User: The target is an AMP-dependent synthetase/ligase domain-containing protein from Alternaria: MGSIAENGVEHPSDQLIVHAIEEKARWIPSNMFMRYALEDWEQDGYKTITWKQYANAIDKMAFWFDEQLGKAVDRETVAYFGPNDPRYAILVPAIAKSRRKLLVPDGRVTNEGLAGLVALTNCKVWLYATDDPAGPLVKPESSLKLCAVPSLEWMLDNEGQERYPYKTTFEEAKWDEIVIIHTSGTTGKSSRTHSKATSSYFFRRS

The starting minibinder is: MSEKEEFKKLLKMAISQAKDPKIKKELEEILKEADKKELSELIEALSEIVSDAWKEKGDNSVPFLFYMVIYFRAKR

Backbone model:
Amino acid sequence: MGSIAENGVEHPSDQLIVHAIEEKARWIPSNMFMRYALEDWEQDGYKTITWKQYANAIDKMAFWFDEQLGKAVDRETVAYFGPNDPRYAILVPAIAKSRRKLLVPDGRVTNEGLAGLVALTNCKVWLYATDDPAGPLVKPESSLKLCAVPSLEWMLDNEGQERYPYKTTFEEAKWDEIVIIHTSGTTGKSSRTHSKATSSYFFRRS
Amino acid sequence: MSEKEEFKKLLKMAISQAKDPKIKKELEEILKEADKKELSELIEALSEIVSDAWKEKGDNSVPFLFYMVIYFRAKR
Repeated sequence: MGSIAENGVEHPSDQLIVHAIEEKARWIPSNMFMRYALEDWEQDGYKTITWKQYANAIDKMAFWFDEQLGKAVDRETVAYFGPNDPRYAILVPAIAKSRRKLLVPDGRVTNEGLAGLVALTNCKVWLYATDDPAGPLVKPESSLKLCAVPSLEWMLDNEGQERYPYKTTFEEAKWDEIVIIHTSGTTGKSSRTHSKATSSYFFRRS
Repeated sequence: MSEKEEFKKLLKMAISQAKDPKIKKELEEILKEADKKELSELIEALSEIVSDAWKEKGDNSVPFLFYMVIYFRAKR
């Protein structure tokens, strides 16, 4: 029986989102999770990501986070800004498996707004895509570690991918924040929404 | 809250944050038809917006839409 959410916070589901994805990959591995347009889509059309490919991409990137950043210590915040492609869908559950939080800044944020957000979230690592024509938003003078994410094609080249050893239970992680989506208002003020390990969302102005 | 009501709530949040007029209009069209269509149809319509979105520049709603697609497809 669900209870009424206090102060507008939604109650968690009975399953972590990483486990829900694993269930789909187990039971309907060849079914489409998502498709995406190729850059030259009139020539090359769309590509399909199956549930098996998606779950494999997540685990491949969870191993990648450990290799690049070491094991997480205190649910550190890692920022990502990149092209509007399925890497956004992969990185969220991958960062959750690596026991971190993902900060997704607004691409229109000013340099001052970005610095404030980095400080507010105690973000230490900035992920960027080398194929992003805008390049990284972060200036080299910051103390942030800059790390280039792999291409989408690399993430999806994942047949035979080893399972990432994620041992966290629902009761342990149900309220963990996993993604912080930041937006800028027209006055330069910012707001953010949080996604939890159960995929519940809430909104908060910073 | 039913799943469809949850979808409509999150869709309204996405609309409020969308800055690209094309994306915003498409999301508003989904919301307008929500009571007439099954949730599976609404999720597919949303997924179509996301599948085309990488051609669009700088819209901060697109990451939120990715999360909606993950949530509703994994949950179902």

Model: All structures and binding changes here are computed predictions, not measurements.

User: The first design combines binder mutations K55D, P63A and I70G. K55 touches target W41, P63 meets Y88 and V104, and I70 meets I17 and A89. Is the interaction likely to be reinforced?

Model: No, likely undermined. The binder shifts, D55 loses W41, A63 keeps only Y88, and G70 just grazes target F33 and W51. Lost hydrophobic contact is a plausible cause, though no single mutation can be blamed. The starting sequence remains the parent.

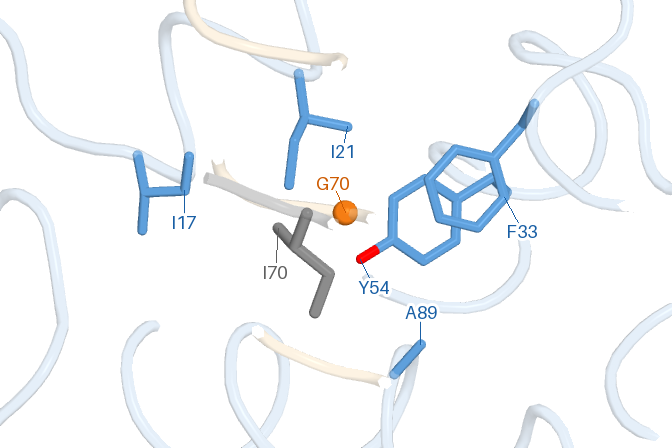
I70G near target I17, F33 and A89, with the old side chain gray, the new one orange and target residues blue. Only one of the repeated predictions is pictured each time, with dashes for its possible hydrogen bonds; only those that persist from model to model count as bonds in the text.

User: Is a design with D20N, F64L and R73H better, worse or the same? D20 has no stable contact, F64 touches target I181, and R73 lies against F33 and W51, hydrogen-bonding to F33's backbone.

Model: Worse, by prediction. N20 stays free and L64 keeps I181. H73 retains both neighbors but loses the hydrogen bond, perhaps because histidine is too short, which may explain the decline.

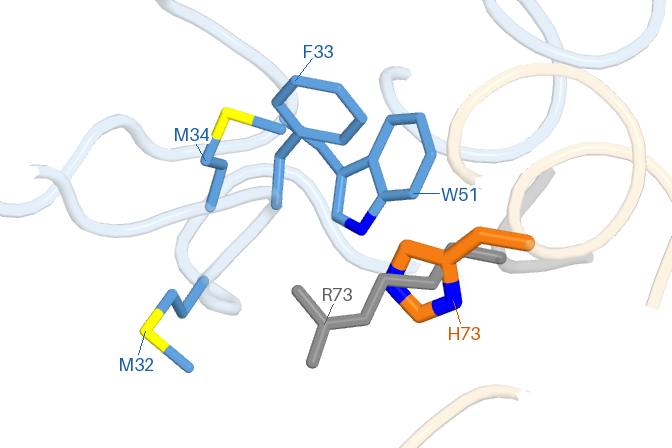
R73H beside target F33 and W51.

User: Loop residue N60 rests against target D106. Is the binder improved by N60S?

Model: It appears so. S60 adds a hydrogen bond to D106, and binder S51 gains contact with target Y46. The small hydroxyl side chain probably suits the carboxylate better. This becomes the parent sequence.

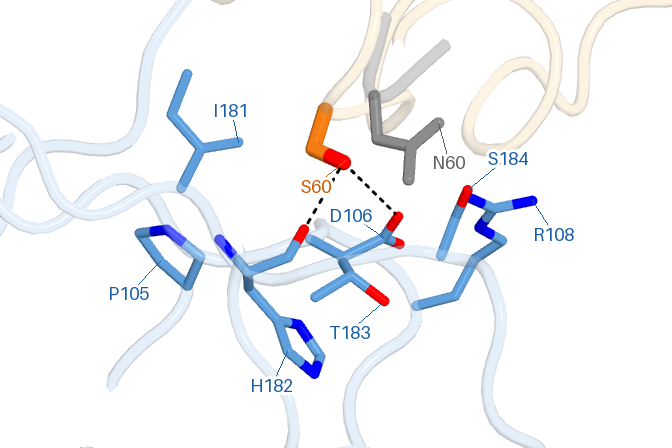
N60S near target D106 and R108.

User: What happens to affinity with V50I, E56T and P63I? V50 touches target M34, E56's backbone bonds to N84, and P63 meets Y88 and V104.

Model: Predicted affinity falls sharply. T56 adds a bond to N84 and I63 also reaches V92 and I181, but I50 loses M34. The binder shifts, and its third helix loses contact with target R35, A37 and Y46. Extra bulk may be displacing it.

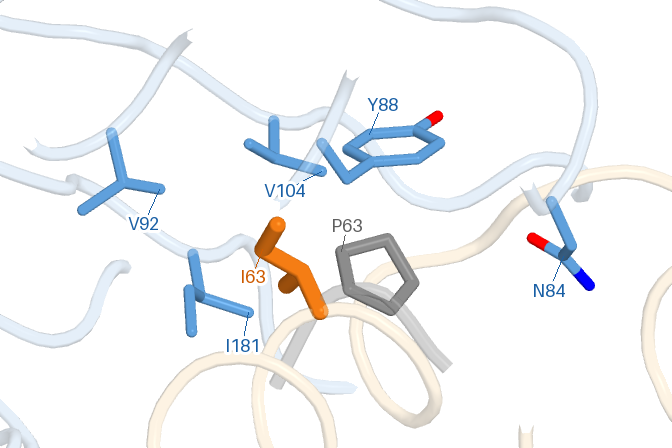
P63I among target Y88, V92, V104 and I181.

User: Are K19Q, Y67L and I70M likely to reinforce the interaction? Loop residue K19 lies by target R108 and bonds to S184's backbone. On the fourth helix, Y67 skims target I17, V92 and V179, while I70 touches I17 and A89.

Model: Yes, likely reinforced. Q19 replaces a meeting of positive charges with a hydrogen bond to R108. L67 nestles against target V92, V179, I181 and F202, and M70 reaches F33, Y54 and P93. Less repulsion and a snugger hydrophobic fit could both contribute. All three mutations join the parent sequence.

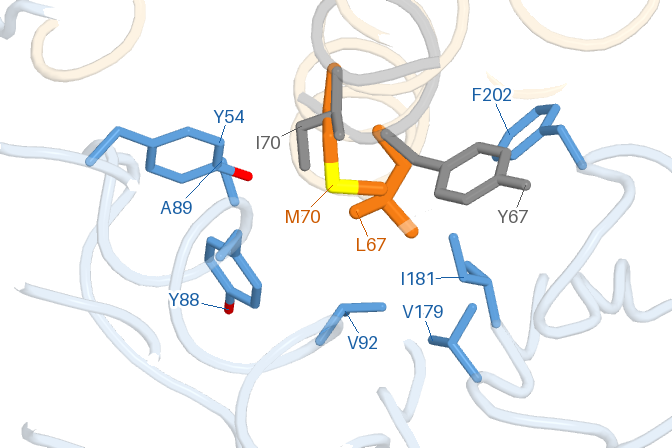
Y67L and I70M near target Y54, V92, V179, I181 and F202.

User: Is a design with V50I, F64A and Y71E better, worse or the same? V50 touches target M34, F64 meets I181 and S195, and Y71 meets Y201 and F202.

Model: About the same, as modelled, so the parent stays. I50 keeps M34, A64 hardly reaches I181, and E71 touches S199 and Y201. The binder shifts, and new contacts from its first helix may offset the lost aromatic rings.

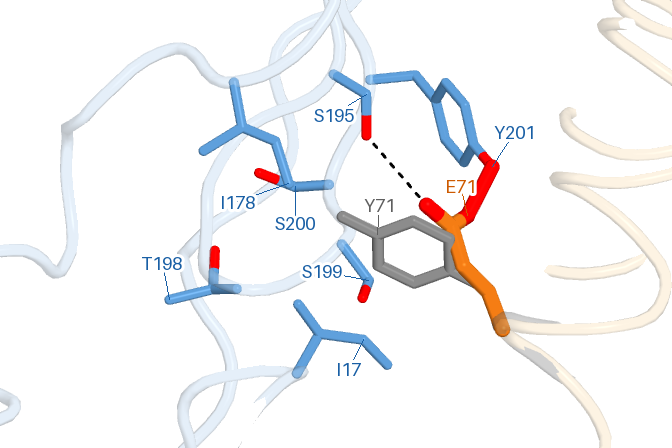
Y71E near target S199 and Y201.

User: M13, on the first helix, touches target F203 and R205. Does M13I improve the binder?

Model: It appears not; little changes. I13 has no lasting contact and binder L10 loses F203, suggesting that this patch contributes little.

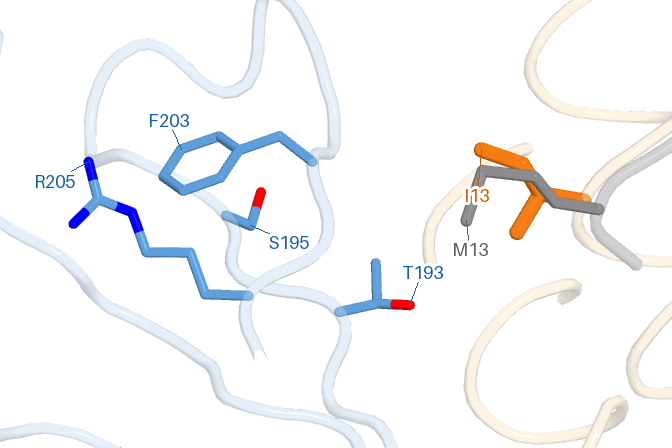
M13I near target F203 and R205.

User: K75 hydrogen-bonds to the backbone of target Q15. What happens to affinity with K75Y?

Model: Predicted affinity holds about steady. Y75 lies against target S13, Q15, I17 and A20, bonding to the backbones of Q15 and I17. These added contacts bring no clear gain, for no evident reason.

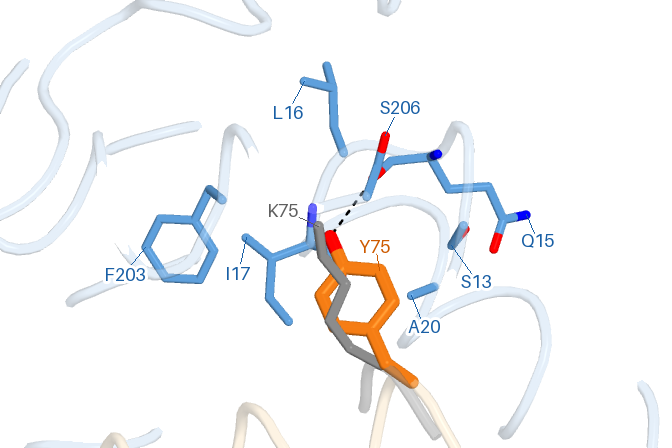
K75Y beside target S13, Q15, I17 and A20.

User: F64 touches target I181 and S195. Is F64Y likely to reinforce the interaction?

Model: No, likely left as is. Y64 keeps I181 and trades S195 for F203. The similar ring probably does much the same job.

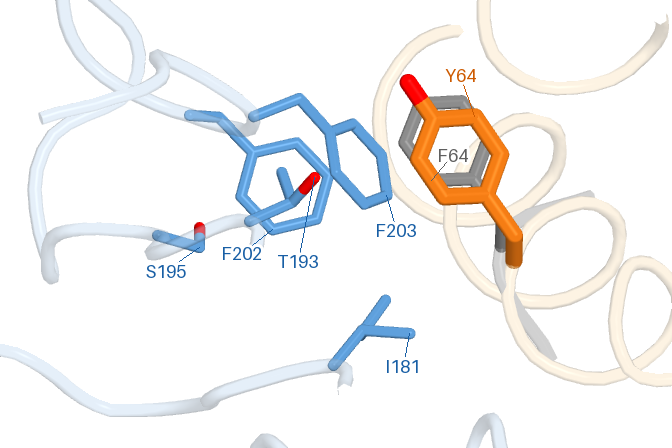
F64Y near target I181, S195 and F203.

User: F66 sits among target M34, N84, D85, P86 and Y88. Is F66Y better, worse or the same?

Model: Computed to be about the same. Y66 keeps those neighbors and bonds to D85's backbone. Losses elsewhere, including binder W54's backbone bond to N84, may cancel that benefit.

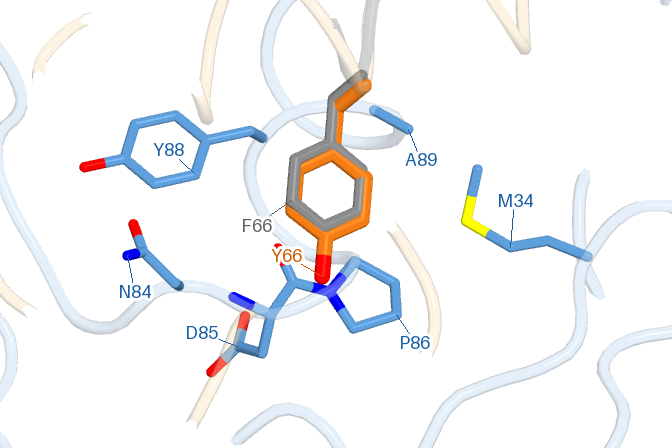
F66Y among target M34, D85, P86 and Y88.

User: Do V50A, S51M and P63E improve the binder? V50 touches target M34, S51 touches Y46 and shares a backbone bond with A37, and P63 meets Y88 and V104.

Model: It appears not; predicted binding worsens greatly. A50 loses M34, and M51 gives up A37 and Y46 for Y36. E63 keeps its neighbors, but places a charge against a largely nonpolar surface. That mismatch or the loosened third helix could be responsible.

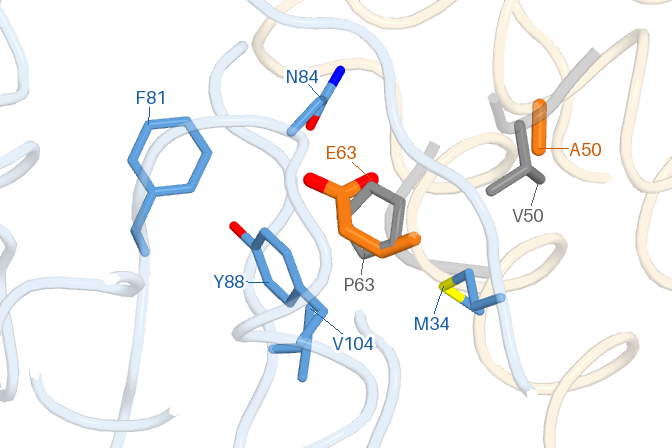
P63E and V50A near target M34, Y88 and V104.

User: What happens to affinity with Q19W, A74F and K75Q? Q19 bonds to target R108, A74 touches W51, and K75 bonds to Q15's backbone.

Model: Predicted affinity falls steeply. No reliable bound arrangement emerges, so the new contacts are unknown. The large rings at 19 and 74 may not fit, but that is conjecture.

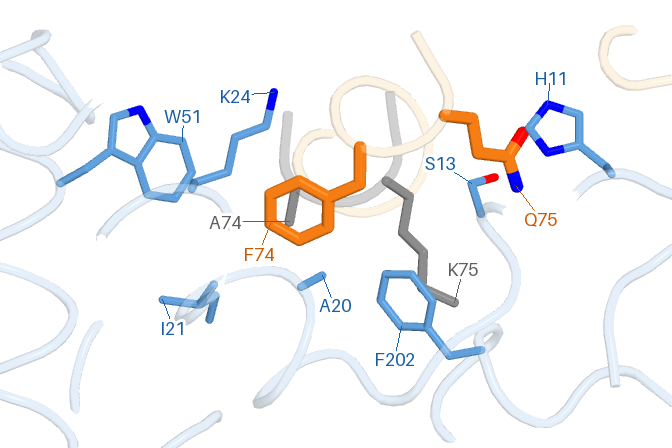
A74F and K75Q near target S13, A20, K24 and W51.

User: M68 has no consistent target contact. Is M68V likely to reinforce the interaction?

Model: No, likely left as is. V68 also stays clear of the target, which probably explains the indifference.

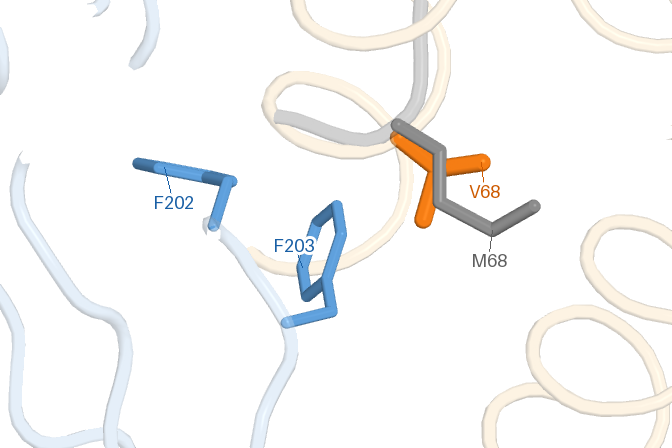
M68V with target F202 and F203.

User: W54 lies against target A37, L38, E39 and W41, and shares a backbone bond with N84. Is W54N better, worse or the same?

Model: About the same, by prediction. N54 covers less surface, but keeps the N84 bond and adds one to A37's backbone. Binder S51 and K55 pick up target R35 and W41, possibly compensating for the ring.

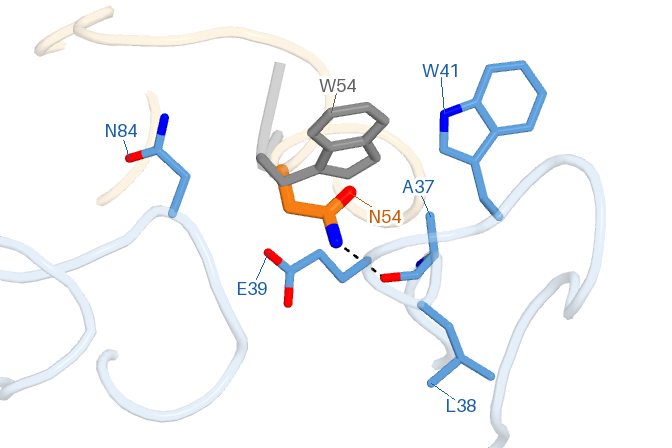
W54N near target A37, W41 and N84.

User: Do F66Y, Y71K and K75L improve the binder? F66 occupies the site around target M34 and Y88, Y71 touches Y201 and F202, and K75 bonds to Q15's backbone.

Model: It appears not; little changes. Y66 adds target A89, K71 only brushes I17 and Y201, and L75 loses contact. Positions 71 and 75 seem fairly forgiving.

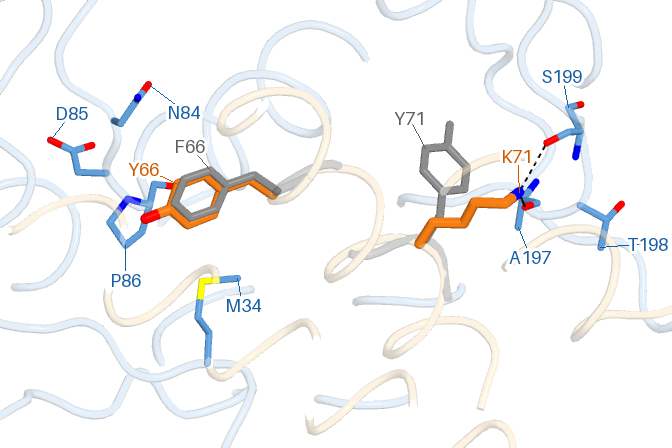
F66Y and Y71K with target M34, N84, P86 and S199.

User: Which design is best overall, and what does this target want?

Model: The best carries K19Q, N60S, Y67L and I70M, and is predicted to bind far better than the start: MSEKEEFKKLLKMAISQAQDPKIKKELEEILKEADKKELSELIEALSEIVSDAWKEKGDSSVPFLFLMVMYFRAKR

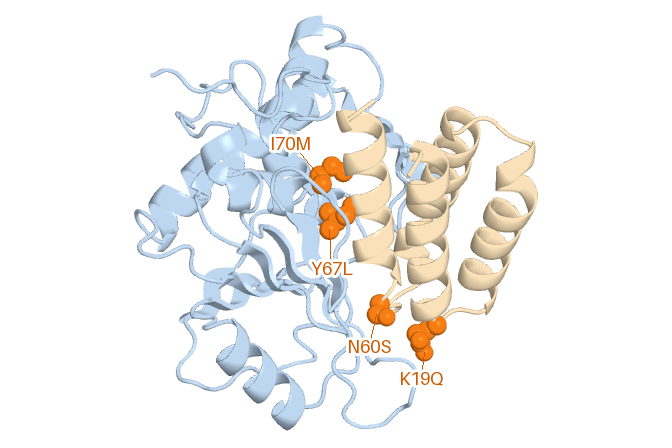
The final complex, with the target pale blue, the binder pale orange and mutated side chains as orange spheres.

The predictions favor a hydrophobic face on the binder's fourth helix: proline at 63 against target Y88 and V104, an aromatic ring at 66 by M34 and P86, leucine at 67 by V92 and I181, and methionine at 70 by F33 and Y54.

Around that face, they favor neutral glutamine at 19 beside target R108, and serine at 60 beside D106, although the serine's hydrogen bond is absent from the final model. They also favor keeping binder S51 and R73, which bond to the backbones of target A37 and F33. Binder positions 13, 54, 64, 68, 71 and 75 tolerate at least some change without clear gain.

The modelled losses argue against replacing P63, stripping the side chain from 70, shortening R73, or adding bulk at 19, 51 and 74. Each of these changes comes with other mutations, so its individual cost is uncertain.